Biochemist: Which surface of the target, a DUF2203 domain-containing protein from Acidobacteriota, does this 69-residue minibinder cover?

The target sequence is: MGRIFTLDEARALMPQVKAVTEPVYTLAASLAEELSQAEDAKDEARAEDLRDRLQVLVRTWQQSMQDLEADVKGLWLVDFDSGDGYWCWAYPEESLDHWHSYEGGFRSRVPADQRPGVQA

The starting binder is: MSKVEELREVYEELAREVEDPEAKKFLLDQLFYFLSVAEKLGDREGVERFANEAIADAPLMLEFYESRR

Folding the sequences together gives this model.
């Protein structure tokens, strides 16, 4: 279903990806800190509310990435389909510089210029 | 125990509790990502703050995984 991207096409979207992701991460980190405090205080109602708010925030972020035709493979990981794998970016990396196969996942990623086969 | 050790323990325990091999892989890949970010931070307080945030995210991970299916 998704779009196939060259590296340059995916990189062209990175300013938007970063502009959306940074404030979402910042708010998620703040909510996570509040959640930790609520759990330490055994304030279960507040903790449940904070978990719900984090879930909504994460779903909103996921939708924003899907609107850019990117795939979200985890927090805070954004993939662009390369036709033979994914161009892979992870917050807080400055630029989109990695690739992994469809099978391999984030842990197996390599620098984009070391992508196996024909394209770098 | 350190916060990085706690982070690892939390995600490894979640991975042990799920039966779906793909969900286990997802959780362990998330842990690897969080540990790689923590390794790049230059100060103890930054590492602990990031680890606490990743621990707080743990209950959301299975819901996030399910939303992708």
């Amino acid at each position: 279903m998704g779009r196939i991207f060259t590296l340059d096409e995916a990189r062209a979207l990175m300013p938007q990806v970063k502009a959306v992701t940074e404030p979402v991460y910042t708010l998620a980190a703040s909510l996570a800190e509040e959640l930790s405090q609520a759990e330490d205080a055994k304030d279960e109602a507040r903790a449940e509310d904070l978990r719900d708010r984090l879930q909504v925030l994460v779903r909103t972020w996921q939708q924003s990435m899907q609107d850019l035709e990117a795939d979200v493979k985890g927090l805070w990981l954004v993939d662009f389909d390369s036709g033979d794998g994914y161009w892979c970016w992870a917050y807080p990396e400055e630029s989109l510089d990695h690739w992994h196969s469809y099978e391999g996942g984030f842990r197996s990623r390599v620098p984009a210029d070391q992508r196996p086969g024909v394209q770098a | 125990m350190s916060k990085v050790e706690e982070l690892r323990e939390v995600y490894e325990e979640l991975a042990r509790e799920v039966e779906d091999p793909e969900a286990k892989k997802f959780l362990l890949d998330q842990l690897f990502y969080f540990l790689s970010v923590a390794e790049k931070l230059g100060d103890r307080e930054g590492v602990e703050r990031f680890a606490n945030e990743a621990i707080a995210d743990a209950p959301l991970m299975l819901e996030f995984y399910e939303s992708r299916r």

Structural biologist: It covers a largely nonpolar patch with polar edges. Binder helix 2 lies mainly over strands and loops, while helix 3 extends across the target's helices. All structures and binding effects here are computed rather than measured, and may be mistaken. Each variant makes one replacement in the best binder so far, the reference, and is compared with it.

Biochemist: What does K25R do in helix 2?

Structural biologist: It leaves predicted binding about the same, so the starting design remains the reference. The lysine only grazes target G104 and G105, and arginine keeps its positive charge. Where the new side chain sits is uncertain.

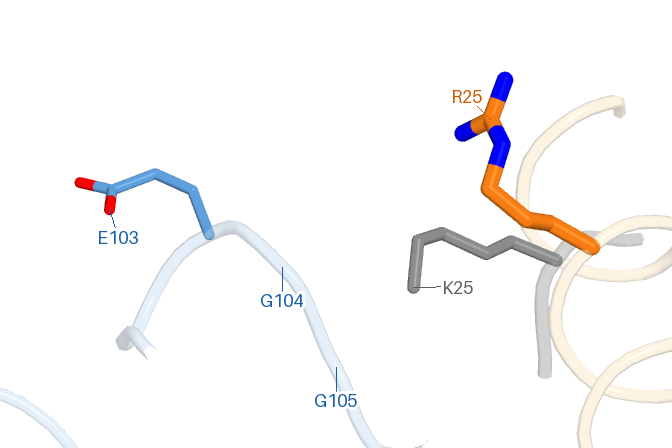
K25R near target E103, G104 and G105, with the old side chain gray, the new one orange and target residues blue. The close-ups each come from a single predicted structure, whose polar contacts are dashed; the text follows the consensus of the predictions, so the two can differ.

Biochemist: And L60P, in helix 3?

Structural biologist: That is predicted to diminish binding. The leucine rests against target L54 and Q55. The variant cannot be placed reliably, but proline lacks leucine's reach and a backbone NH, so it probably disturbs both packing and helix.

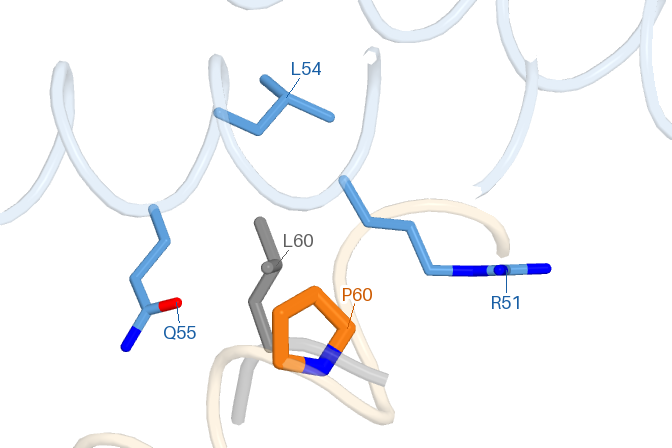
L60P overlaid on the reference pose, beside target R51, L54 and Q55.

Biochemist: What about D29Y, in helix 2?

Structural biologist: It comes out behind in the prediction. The aspartate lies at the fringe of target F106 and R107. Tyrosine's contacts are unresolved, and either its bulk or the lost negative charge could be responsible.

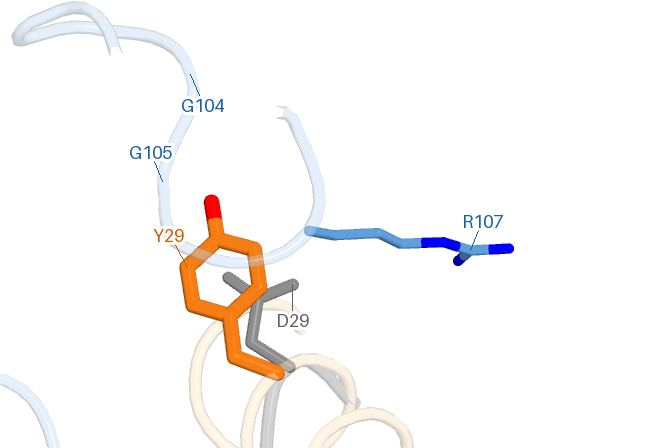
D29Y overlaid on the reference pose, near target G104, G105 and R107.

Biochemist: How does D29Q compare?

Structural biologist: It too is computed to be unfavorable. Glutamine is polar but neutral and longer than aspartate, so length and charge both remain possible causes, with no dependable geometry to separate them.

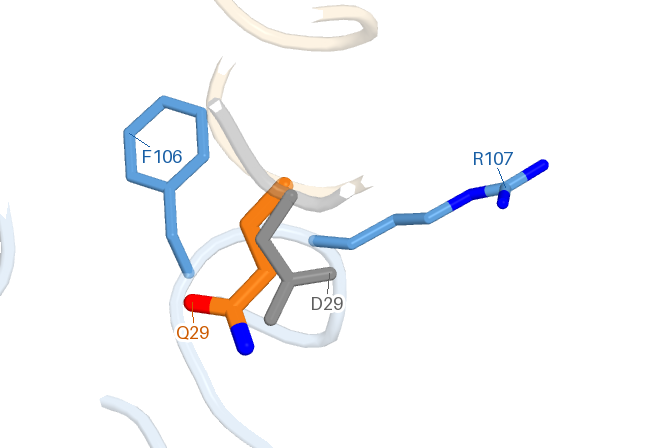
D29Q on the reference pose, with target F106 and R107.

Biochemist: What happens next door with Q30L?

Structural biologist: The modelled interface deteriorates. The glutamine lies against target G74 and hydrogen-bonds to the backbone of target L75. Leucine's placement is unclear, but its side chain cannot make that bond, which may explain the loss.

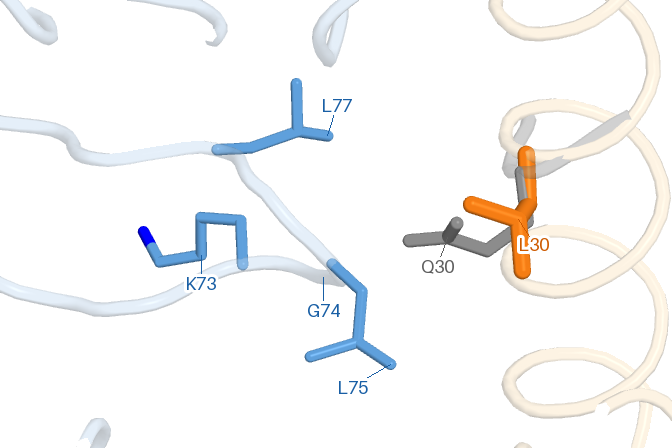
Q30L on the reference pose, among target K73, G74, L75 and L77.

Biochemist: And D29N?

Structural biologist: Predicted binding hardly changes, and the reference stays. I cannot say whether asparagine remains near target F106 and R107. Still, it drops the charge while keeping aspartate's size, suggesting that the trouble with tyrosine and glutamine is their larger size.

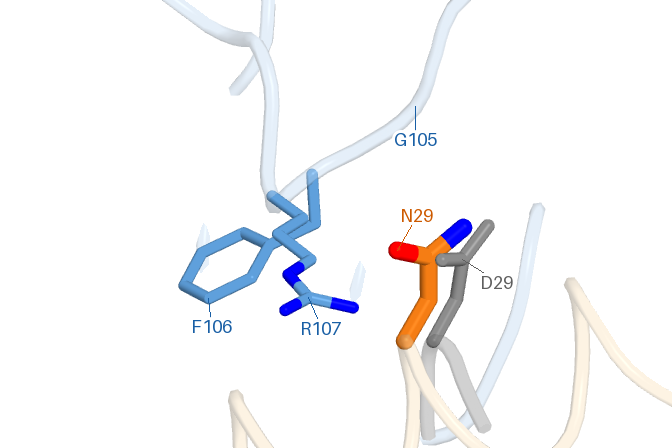
D29N beside target G105, F106 and R107.

Biochemist: How does Y33F fare, further along helix 2?

Structural biologist: It is expected to reduce affinity. The tyrosine nestles among target L75, L77, A90 and F106 and hydrogen-bonds to the backbone of target Y91. Although the new arrangement is uncertain, phenylalanine lacks only the hydroxyl, which points to that bond as important.

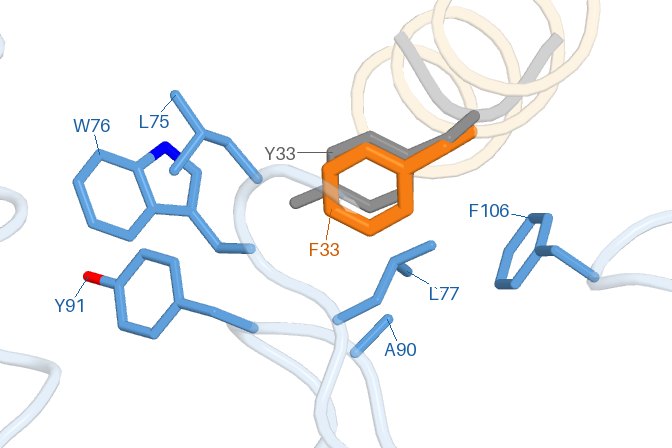
Y33F among target L75, W76, L77, A90, Y91 and F106.

Biochemist: What does M61Y do in helix 3?

Structural biologist: The prediction puts it behind the reference. Methionine's flexible chain fits against target L75. A rigid, wider ring may not suit that space, though there are no trustworthy new contacts to confirm it.

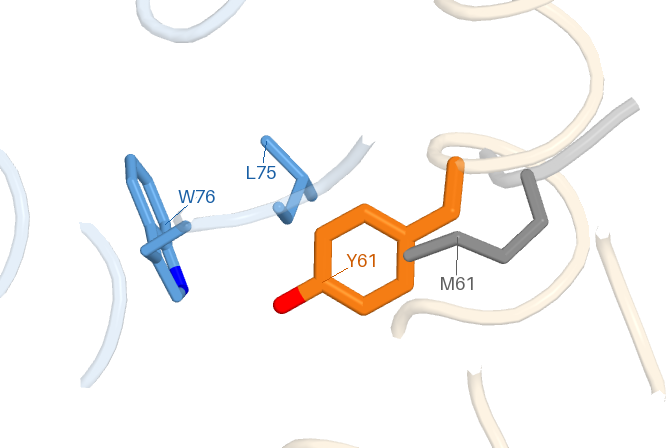
M61Y overlaid on the reference pose, beside target L75 and W76.

Biochemist: Back in helix 2, what about Y33I?

Structural biologist: It is predicted to diminish binding. Its contacts are undetermined, but short, branched isoleucine would presumably cover less of target L77, A90 and F106, and it has no hydroxyl for target Y91.

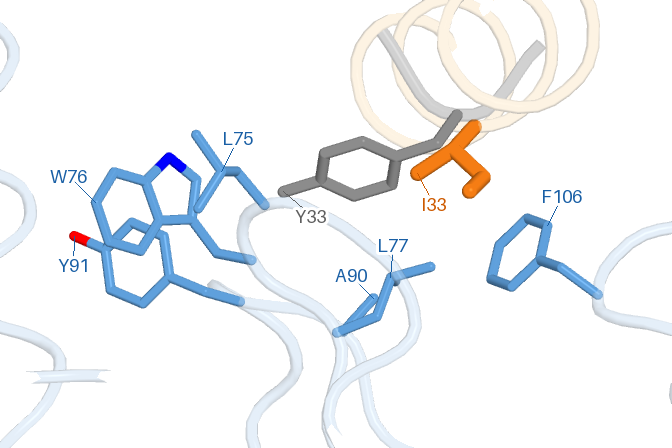
Y33I with target L75, L77, A90, Y91 and F106.

Biochemist: And Y33L?

Structural biologist: This also comes out behind in the prediction, with no settled placement. Leucine generally suits a helix better than isoleucine, so a helix-friendly, greasy side chain seems insufficient to replace tyrosine's ring and hydrogen bond.

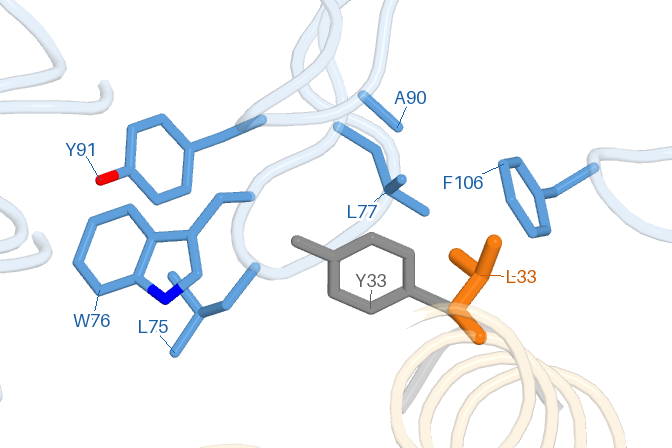
Y33L on the reference pose, among target L75, L77, A90, Y91 and F106.

Biochemist: What is the effect of Q30R?

Structural biologist: It is computed to be unfavorable. Arginine can donate hydrogen bonds, but is longer and brings positive charge near target K73. Its position is doubtful, yet together with Q30L it suggests that the backbone of target L75 suits a polar partner of glutamine's length.

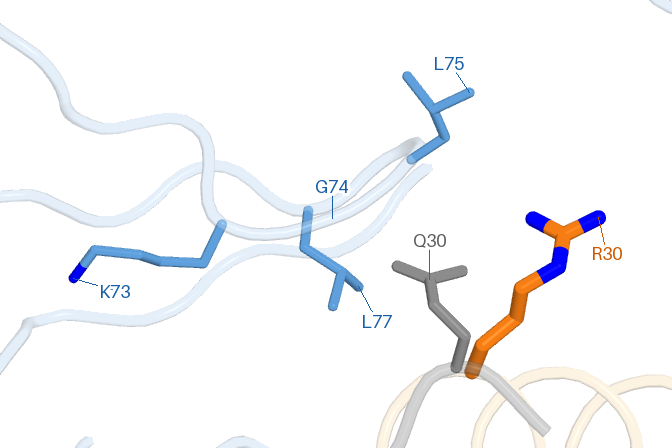
Q30R near target K73, G74, L75 and L77.

Biochemist: And arginine in Y33R?

Structural biologist: That is expected to reduce affinity. The model gives no firm geometry, but putting a charge where the ring meets target L75, L77 and F106 would probably carry a cost for shedding water.

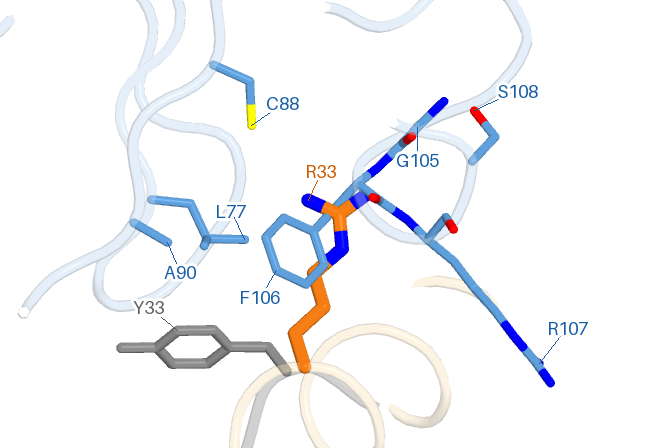
Y33R on the reference pose, with target L77, C88, A90, F106 and R107.

Biochemist: How about Y33W?

Structural biologist: Again the modelled interface deteriorates, and the new contacts cannot be assigned. Tryptophan is aromatic and has a donor, but is larger and holds that donor elsewhere. I infer that none of these substitutes matches tyrosine's combination of ring fit and a hydroxyl reaching the backbone of target Y91. The starting design is still the reference.

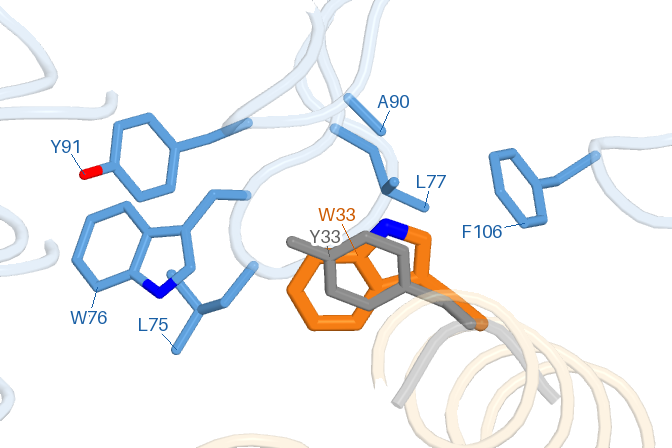
Y33W among target L75, W76, L77, A90, Y91 and F106.

Biochemist: What does E53V do in helix 3?

Structural biologist: It is predicted to boost binding greatly, and becomes the reference. Glutamate hydrogen-bonds to target Y25 and lies against target A29 and A32. Valine gives up that bond and packs against target Y25, A28, A29 and W76, while binder R49 gains contact with target A29. This patch of alanines and aromatic rings apparently prefers a compact hydrophobic group to a carboxylate.

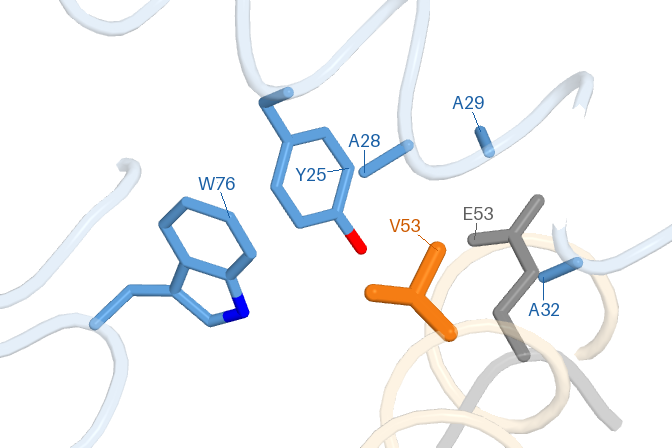
E53V beside target Y25, A28, A29, A32 and W76.

Biochemist: From there, what about V53I?

Structural biologist: It falls behind in the prediction, so valine stays. Isoleucine touches the same target residues, and binder D57 gains contact with target L54, so the contacts do not explain the decline. The extra carbon may crowd the site.

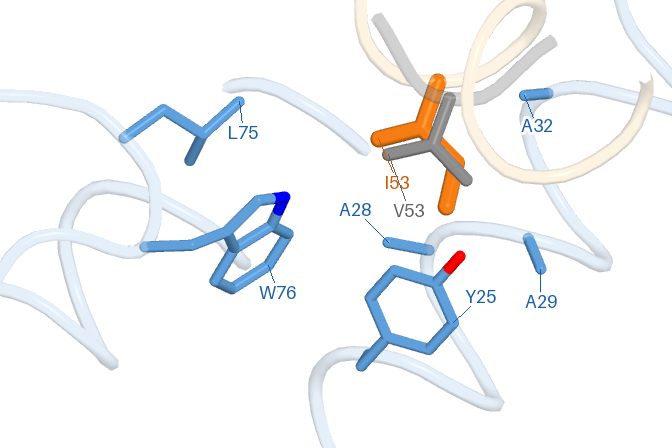
V53I with target Y25, A28, A29, A32, L75 and W76.

Biochemist: And R68I, at the end of helix 3?

Structural biologist: The modelled interface improves, and R68I joins E53V in the reference. Arginine only brushes target K73, whereas isoleucine settles against it. Binder Q30 adds packing with target L75, though binder V53 loses contact with target W76. Isoleucine plausibly suits the lysine's hydrocarbon stem while removing repulsion between positive charges.

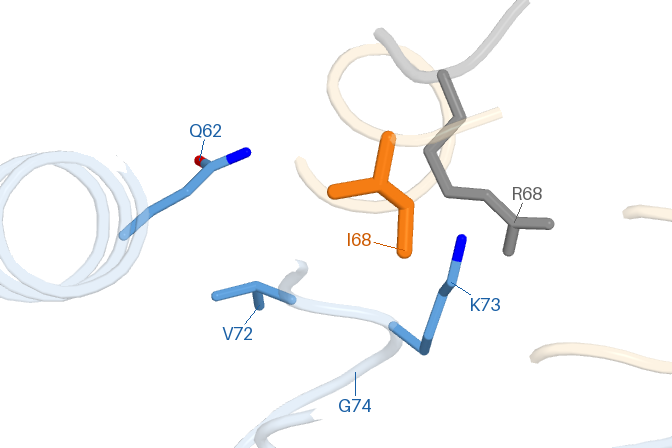
R68I near target Q62, V72, K73 and G74.

Biochemist: What happens beside it with S67G?

Structural biologist: Expected affinity is essentially unchanged, so serine is kept. Glycine loses serine's hydrogen bond to target Q62 and makes no consistent contact. Meanwhile binder F26 meets target G74, binder I68 meets target Q62, and the backbone of binder L28 hydrogen-bonds to target R107. Those gains may offset the loss.

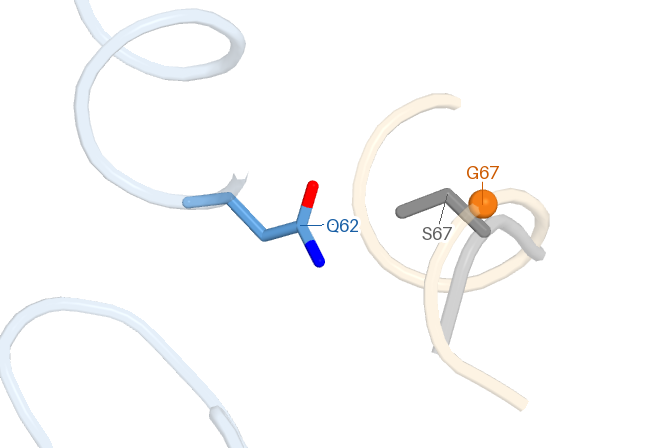
S67G beside target Q62.

Biochemist: How does F26M fare in helix 2?

Structural biologist: It is computed to be strongly unfavorable, and is not carried forward. Phenylalanine only skims target K73 and G74, and methionine has no lasting contact. Binder F34, V53 and F64 even gain contacts with target L75, W76 and K73, respectively. These changes do not account for so large a drop; perhaps the ring supports the binder's own fold.

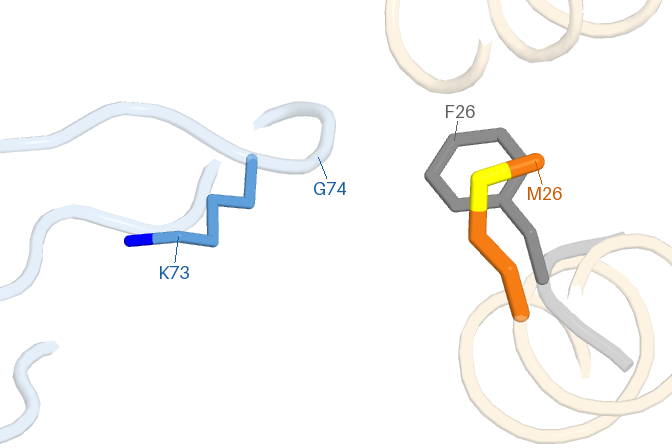
F26M near target K73 and G74.

Biochemist: What about D57F, in helix 3?

Structural biologist: It is expected to enhance affinity, and enters the reference. Aspartate touches target L75, while phenylalanine spans target L54, V58 and L75, a nonpolar surface that probably suits a ring better than a charge. Binder F26, D29 and F34 gain packing with target G74, R107 and L75, respectively. In exchange, binder Y33, L60 and F64 lose their respective contacts with target L75, V58 and V72.

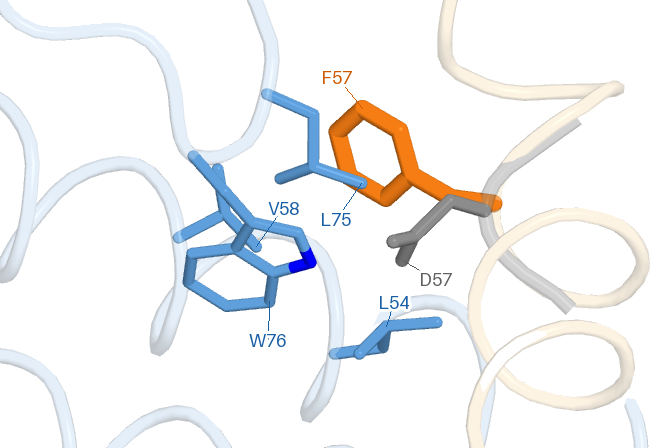
D57F among target L54, V58, L75 and W76.

Biochemist: Which design is best overall?

Structural biologist: The one carrying E53V, R68I and D57F, which comes out far ahead of the start in the prediction and has a confidently modelled interface.

Its sequence is: MSKVEELREVYEELAREVEDPEAKKFLLDQLFYFLSVAEKLGDREGVERFANVAIAFAPLMLEFYESIR

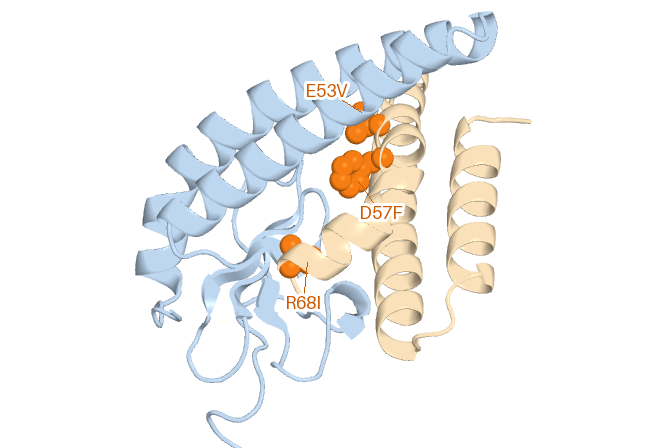
The whole final complex, with the target pale blue, the binder pale orange and binder V53, F57 and I68 as orange spheres.

Biochemist: So what does this target want from a binder?

Structural biologist: The predictions favor hydrophobic side chains of fitting size along binder helix 3: valine at 53 against target Y25, A28, A29 and W76, phenylalanine at 57 over target L54, V58 and L75, and isoleucine at 68 beside target K73. Binder F50, L60, M61 and F64 extend that packing, while binder E63 and S67 hydrogen-bond to target Q55 and Q62.

On helix 2, they favor keeping binder Q30 and Y33, which bond to the target backbone at L75 and Y91, along with phenylalanine at 26 and a short polar residue at 29. They argue against carboxylates facing the nonpolar patches, extra bulk at binder positions 29, 53 and 61, proline at 60, and even close substitutes for tyrosine at 33.